Biochemist: The target is a bacterial DUF3862 domain-containing protein: MKHILLGGLIALLLTGCGKLNRENYDKLKMGISYAEASSILGKAERCDDALGTTSCIWGDEGKNIKIRFIADKATFFSSEGIN

The starting binder is a nanobody: EVQLVESGGGVVQPGGSLRLSCAASGFTLSSYYMYWYRQAAGIERELIASILPGGDTVYVDSVKGRFTISRDNSENTMYLQMNSLRAEDTGLYYCARERGGRPGAIFFDPGAWLYWGQGTLVTVSS

Structure prediction before any mutation:
């Protein structure tokens, strides 16, 4: 019980990763806004601004979706660990 | 090999116009996001305009209504028409292309994943 429940609780605490899947990744289209991406994926874990771009990551190093925006329009997508 | 060559810079008076060209080789220009940046002395490069693969355009507020980005896919060339030029438009103008790929550690560093031209100088002075 303790070890299984802890494992289950850890998995439940990573419920944000439940939105990081192939189905949701395939809904992302060139030119979508952050708000549109957020409606599919939730709030980004991190967004940084540099050189007139906003670079956002959902998830962590092992399972993530990365989107870069220019003037609130997506220009680049990548994923890691997505089923 | 990817090459970007800017041309068309020069000296103009305030209120004047210039048309910059960015000749691309080694790739199909319309398949990538393309950008115009500028850099005044002592400051970081500033994004001014972008054209998407589908032809949609994006401008920063400081150039909206004065600058127009376009491209001629048959000549694999991108353009920047600059009207109503001001002294603050003085700088070195670069075209740039996204490098592509899946950058790990450099994802948050757009300067590391852009291809840059050599730049063309625009001077707006009386």
């Amino acid at each position: 019980m303790k070890h299984i429940l802890l494992g289950g609780l850890i998995a439940l605490l990573l419920t944000g990763c439940g939105k990081l899947n192939r189905e949701n990744y395939d809904k992302l289209k060139m030119g979508i806004s952050y708000a549109e991406a957020s409606s599919i994926l939730g709030k980004a874990e991190r967004c940084d601004d540099a050189l007139g771009t906003t670079s956002c990551i959902w998830g962590d190093e092992g399972k993530n979706i990365k989107i870069r925006f220019i003037a609130d329009k997506a220009t680049f997508f990548s994923s890691e660990g997505i089923n | 090999e990817v090459q970007l060559v800017e041309s068309g810079g020069g000296v103009v008076q305030p209120g004047g116009s210039l048309r910059l060209s960015c000749a691309a080789s080694g790739f199909t220009l319309s398949s990538y996001y393309m950008y115009w940046y500028r850099q005044a002395a002592g400051i970081e490069r500033e994004l001014i305009a972008s054209i998407l693969p589908g032809g949609d355009t994006v401008y920063v507020d400081s150039v909206k209504g004065r600058f127009t980005i376009s491209r001629d896919n048959s000549e694999n060339t991108m353009y920047l028409q600059m009207n109503s030029l001001r002294a603050e438009d003085t700088g070195l103008y670069y075209c740039a292309r996204e490098r592509g790929g899946r950058p790990g550690a450099i994802f948050f560093d757009p300067g590391a994943w852009l291809y840059w031209g050599q730049g063309t100088l625009v001077t707006v002075s009386s």

How does it sit on the target?

Structural biologist: Its CDR3 lies across the target's strands, with binder F107 against target K66, R68 and F76, and binder F108 beside target R46 and D48. Binder Y33 in CDR1 meets target M30 and T75, while the framework covers target L51 and I70. All the structures and binding effects we discuss are computed, not measured. Numbering runs sequentially along each chain, without an antibody scheme.

Biochemist: Is Y33→D/F107→E a neutral change as far as binding goes?

Structural biologist: No, it's predicted to be detrimental, so the starting design remains the current lead. The two rings cover target M30, T75 and the patch around F76, and with acids in their place the binder has no reliable placement. Small charged groups probably replace that packing poorly, though either substitution could be responsible.

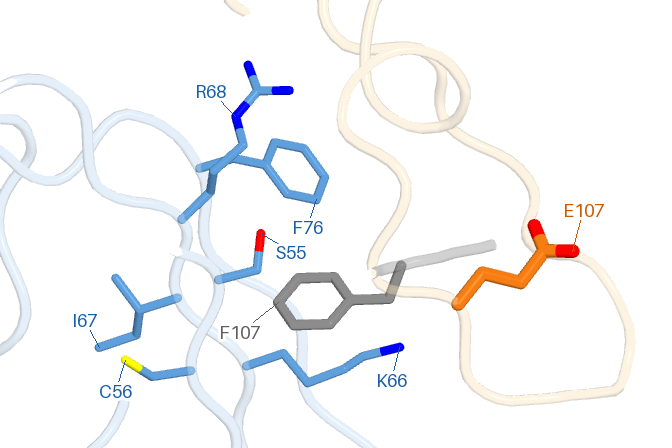
F107→E beside target K66, R68 and F76, with the old side chain gray, the new one orange and target residues blue. These views use one predicted model apiece and draw its polar contacts as dashes; the description keeps to bonds found in a majority of the models.

Biochemist: Does G101→W/R102→L confer improved recognition of the target?

Structural biologist: No, predicted recognition is about the same, and neither is kept. At CDR3 position 101, glycine grazes target F76, and tryptophan only grazes S78. Next door, leucine gives up the arginine's packing on target S78 and just brushes K66 and R68. The added hydrophobic surface seems to find little to cover.

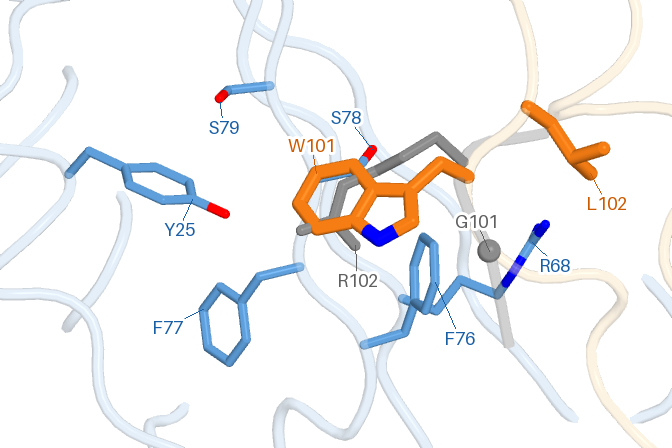
G101→W/R102→L near target R68, F76 and S78.

Biochemist: What's the effect of R102→L alone?

Structural biologist: Neutral, by prediction, so the current lead stands. The contact with target S78 goes and leucine finds no lasting partner, which suggests that this contact contributes little.

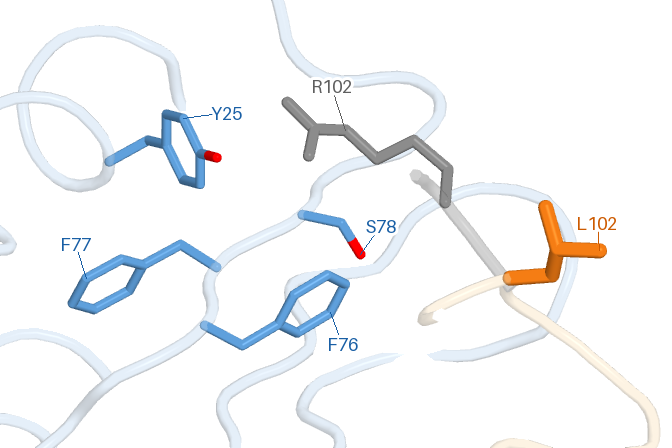
R102→L near target F76, F77 and S78.

Biochemist: Is P110→V neutral for binding?

Structural biologist: No, it's predicted to be beneficial, and this design becomes the current lead. Valine rests on target A50 and L51, just as proline does. The gains lie elsewhere in CDR3, where binder R102, P103 and W113 reach target E80, K66 and F76, respectively. Releasing proline's backbone constraint may let the loop settle more closely.

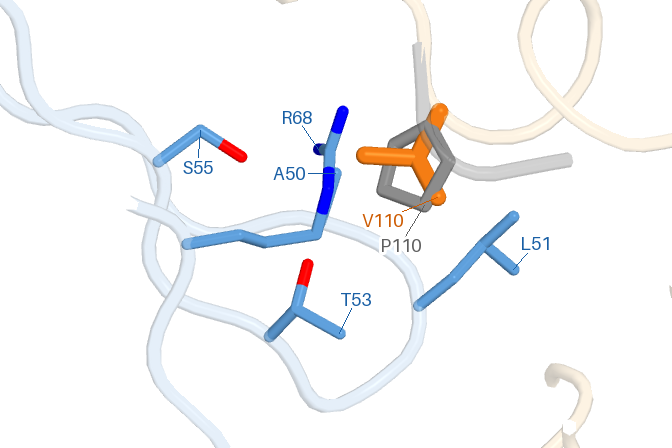
P110→V beside target A50 and L51.

Biochemist: Does D56→I/F107→W improve recognition?

Structural biologist: Yes, modelled recognition improves, and both carry forward. In CDR2, isoleucine lies against target M30, a nonpolar side chain that the aspartate hardly reaches. Tryptophan keeps the ring contacts with target K66, R68 and F76, adds I67, and hydrogen-bonds to the backbone of C56, while a backbone bond to R68 drops out. Both changes make chemical sense, and I can't divide the credit.

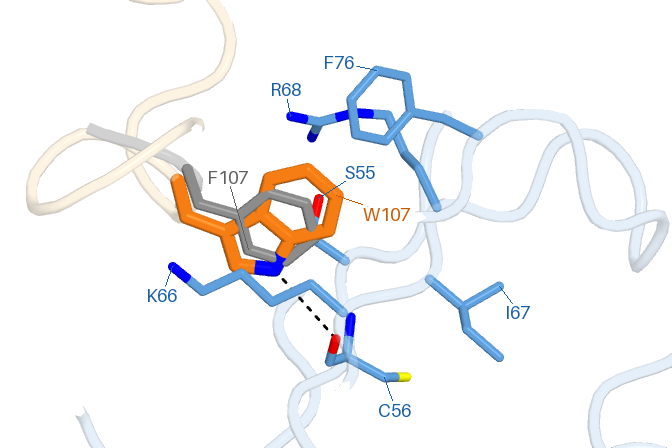
F107→W among target C56, K66, I67, R68 and F76.

Biochemist: What does W107→Y do to binding?

Structural biologist: Negative, in the prediction, so tryptophan stays. Tyrosine merely skims target S55, losing the broad packing and the bond to C56. The binder shifts, making some new contacts but separating its Y33 from target M30 and its V110 from target L51. Since phenylalanine also sits in this site, the extra hydroxyl may be what fits badly.

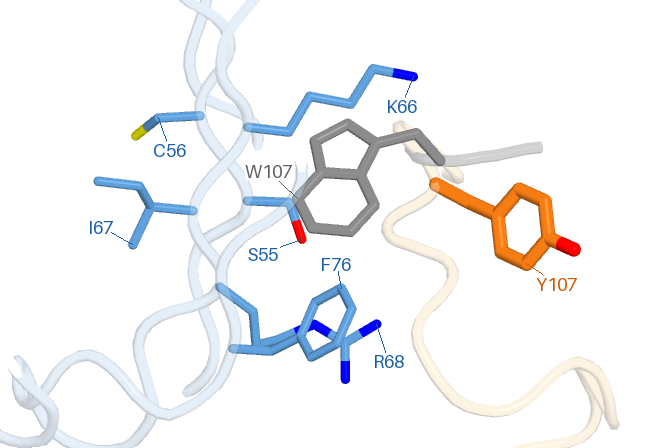
W107→Y near target S55, C56, R68 and F76.

Biochemist: Is Y33→I a neutral substitution?

Structural biologist: No, it's computed to be beneficial, and it joins the current lead. Tyrosine touches target M30, T75 and F76, whereas isoleucine keeps only T75, and binder V58 also leaves target K73. Those losses don't explain the gain, though a smaller, branched side chain may be easier to accommodate here.

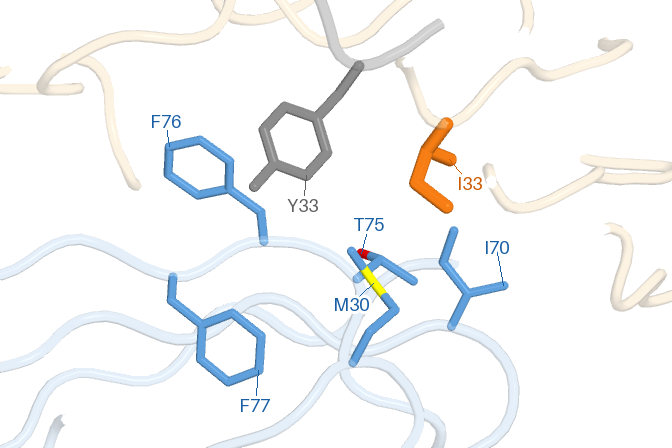
Y33→I near target M30, T75 and F76.

Biochemist: Does W107→F/V110→R give better recognition?

Structural biologist: No, predicted recognition worsens greatly, and both are dropped. Phenylalanine lacks tryptophan's bond to target C56 and its contact with I67. Arginine keeps target A50 but loses L51, and binder W113 moves from target F76 to L51. Two parts of the CDR3 interface change together, so this design alone can't assign the cost.

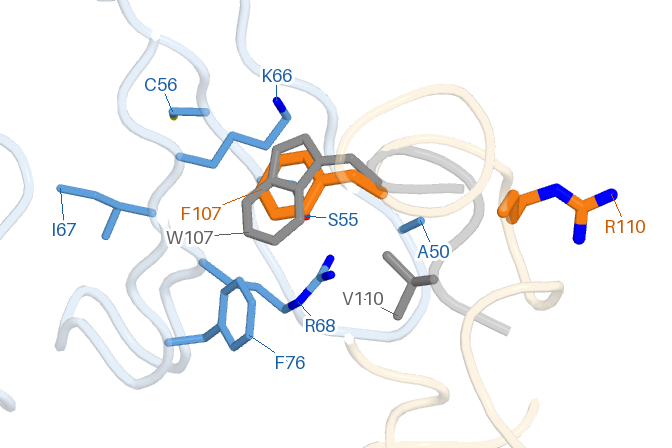
W107→F/V110→R with target A50, C56, I67, R68 and F76.

Biochemist: What's the effect of R102→L on the current lead as it now stands?

Structural biologist: Neutral again, as modelled, and it isn't kept. Here arginine hydrogen-bonds to the backbone of target S79 and leans on E80. Leucine holds neither, and binder I33 slips off target T75. Even with a hydrogen bond, the arginine appears dispensable.

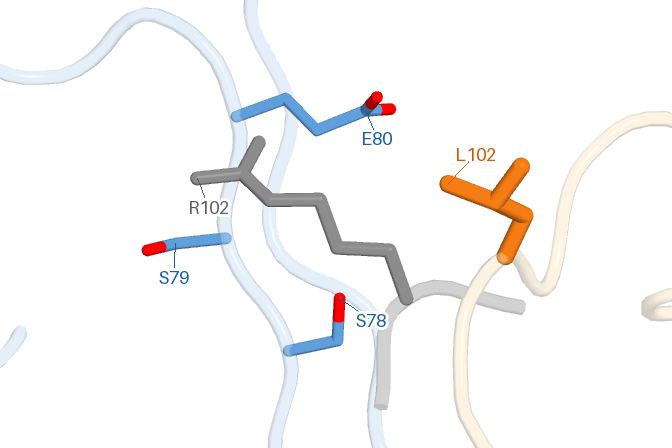
R102→L beside target S78, S79 and E80.

Biochemist: Is V110→R by itself a neutral change?

Structural biologist: No, it's predicted to be highly detrimental, so valine stays. Arginine again touches target A50 without L51, while binder P103 loses target S78 and binder W113 loses target F76. This substitution is therefore enough for a large setback even with W107 present. A long, charged side chain probably suits this small nonpolar patch poorly.

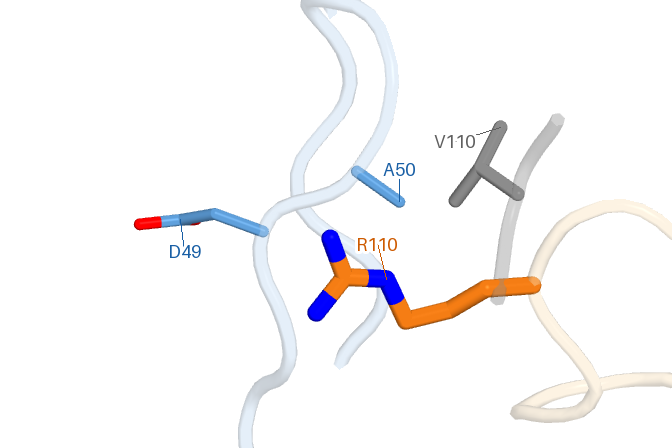
V110→R near target D49 and A50, with the old binder laid onto the new pose.

Biochemist: Does I33→T/W113→Q confer improved recognition?

Structural biologist: Yes, computed recognition improves, making this the current lead. Threonine preserves the packing on target T75 and adds a hydrogen bond to its backbone. In CDR3, tryptophan lies on target R68 and F76, whereas glutamine scarcely reaches R68. Meanwhile binder Y35 bonds to target T75, binder P53 meets target M30, and binder E98 settles against target R68.

Binder P103 does lose target S78, and binder W107 its backbone bond to target R68. A small hydroxyl-bearing residue at 33 and less bulk at 113 could each help, but their effects aren't separated.

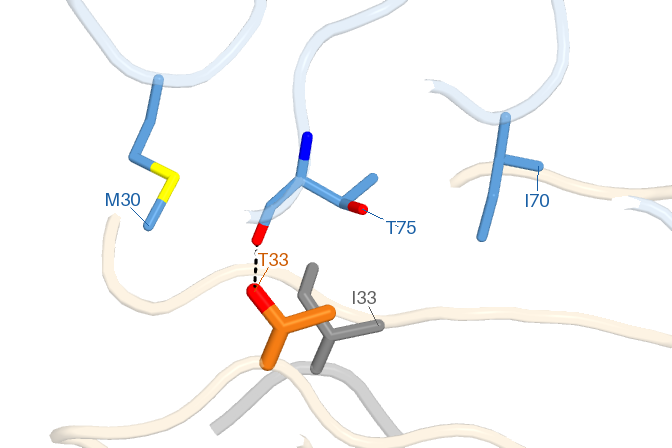
I33→T with target M30, I70 and T75.

Biochemist: What's the effect of R102→S/W107→Q, briefly?

Structural biologist: Strongly negative, by prediction, and neither is retained. Serine lets go of target E80, and glutamine makes no stable contact in place of tryptophan's packing and bond to target C56. New contacts from binder F108, V110 and Q113 don't compensate. Given that position 102 tolerates leucine, I suspect the missing ring, although serine isn't examined alone.

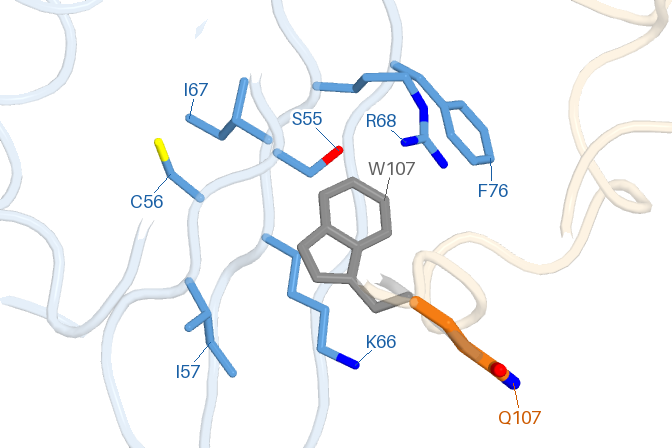
W107→Q near target C56, K66, R68 and F76.

Biochemist: Is F108→R neutral as far as binding goes?

Structural biologist: No, it's expected to be very detrimental, so the current lead is unchanged. Phenylalanine spans target R46, D48, S55 and I57. Arginine keeps only R46 and D48, and binder R102 and P103 lose target E80 and K66. The acidic D48 might seem to invite a positive charge, but that charge ends up close to target R46. Repulsion and lost packing plausibly both matter.

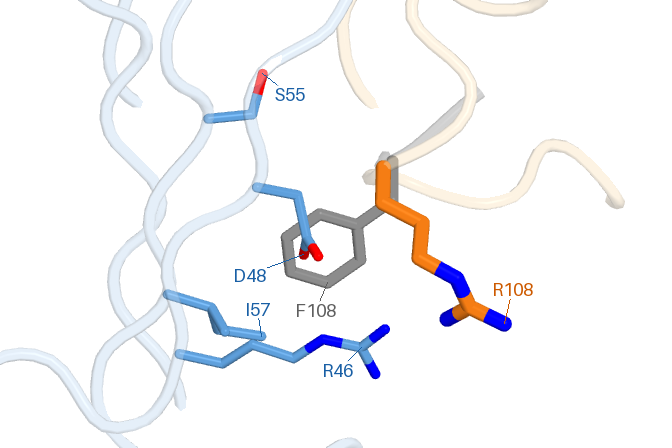
F108→R among target R46, D48, S55 and I57.

Biochemist: Does S50→F/E98→M improve recognition?

Structural biologist: No, modelled recognition is much worse, and the pair is discarded. In CDR2, phenylalanine covers target I70 and T75, where serine only brushes I70. In CDR3, methionine keeps glutamate's packing on target R68 and F76 but cannot form its salt bridge to R68. Binder V58 also loses target I70, and binder W107 its bond to target C56. The cause could be the missing charge pair, crowding by the new ring, or both.

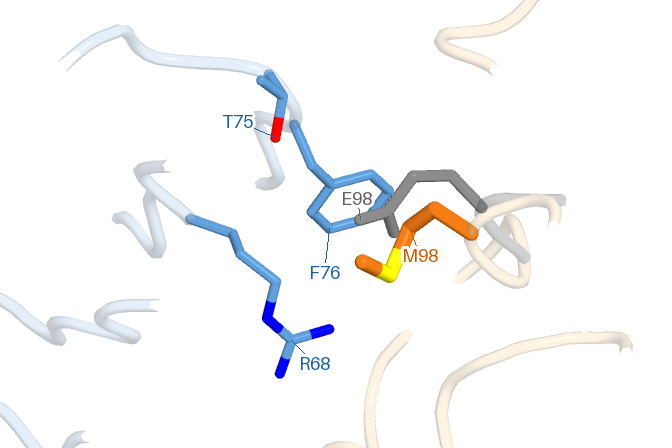
E98→M beside target R68, T75 and F76.

Biochemist: And the effect of E98→D/G111→W?

Structural biologist: Negative, by a large predicted margin, so neither carries forward. Aspartate preserves the salt bridge to target R68 and the contact with F76, but no longer lies along R68. Tryptophan presses on target L51, which glycine hardly meets. The salt bridge evidently isn't sufficient: glutamate's reach may matter, or CDR3 may need glycine's small size and flexibility at 111.

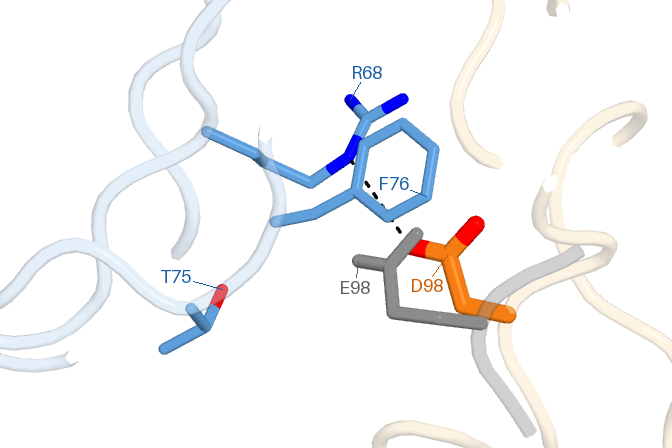
E98→D beside target R68, T75 and F76.

Biochemist: Is G104→E/W107→F a neutral change?

Structural biologist: No, it's computed to be severely detrimental, and the current lead stays. Glycine sits lightly by target K66 and E80, while glutamate lands on the nonpolar I57, an unpromising partner for a charge. Phenylalanine fills much of tryptophan's site but loses target I67 and trades the bond to C56 for a backbone bond to R68. Binder R102 and P103 lose contacts too, suggesting a disturbed loop, for which either substitution could be responsible.

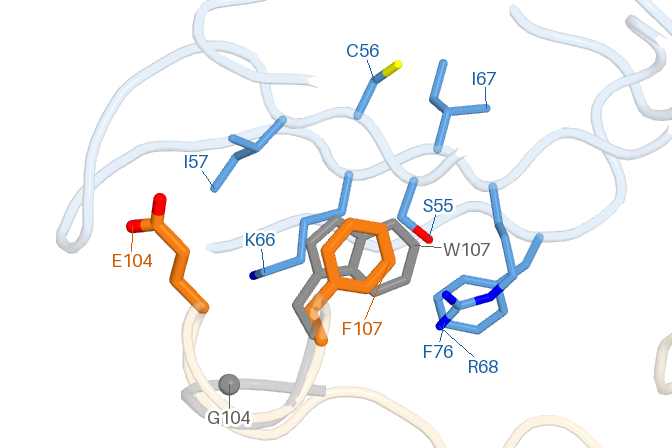
G104→E/W107→F with target C56, I57, K66, I67 and R68.

Biochemist: Does G100→L/Q113→R confer improved recognition?

Structural biologist: No, predicted recognition is essentially unaffected, and neither is adopted. Glycine grazes target F76, and leucine finds no consistent partner. Arginine replaces glutamine's glancing contact with a like charge near target R68, while binder P103 regains target S78. The contacts don't show why that charge is tolerated.

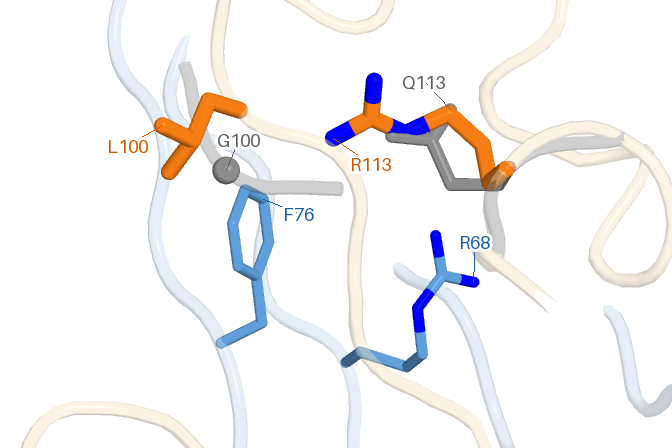
G100→L/Q113→R near target R68 and F76.

Biochemist: Which design comes out best overall?

Structural biologist: The one carrying Y33→T/D56→I/F107→W/P110→V/W113→Q. It is predicted to bind far better than the start, with a confidently modelled interface. Its sequence is: EVQLVESGGGVVQPGGSLRLSCAASGFTLSSYTMYWYRQAAGIERELIASILPGGITVYVDSVKGRFTISRDNSENTMYLQMNSLRAEDTGLYYCARERGGRPGAIWFDVGAQLYWGQGTLVTVSS

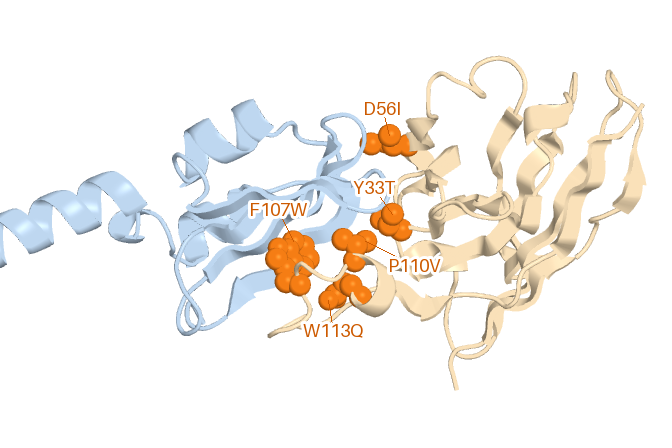
The whole final complex, with the target pale blue, the binder pale orange and side chains that differ from the start as orange spheres.

Biochemist: So what does this target want from a binder?

Structural biologist: The predictions favor two CDR3 aromatics across its strands: binder W107 on target K66, I67, R68 and F76, bonded to the C56 backbone, and binder F108 on target R46, D48, S55 and I57. They also favor a compact, nonpolar valine at 110 against target A50 and L51, and support keeping binder E98 paired with target R68.

Around that core, they favor a smaller, branched residue at binder position 33 against target T75, with binder Y35, Y37, E44 and L47 covering the region around target L51 and I70. Binder T33, I56 and Q113 each arrive in an improving pair, so their individual worth is uncertain. Added hydrophobic groups at binder positions 100 to 102 bring no predicted gain.

The clearest things to avoid in the binder are arginine at 108 or 110 and tyrosine at 107. Paired substitutions also argue, less directly, against acids at 33 or 104, losing the ring at 107, replacing E98, and bulky rings at 50 or 111.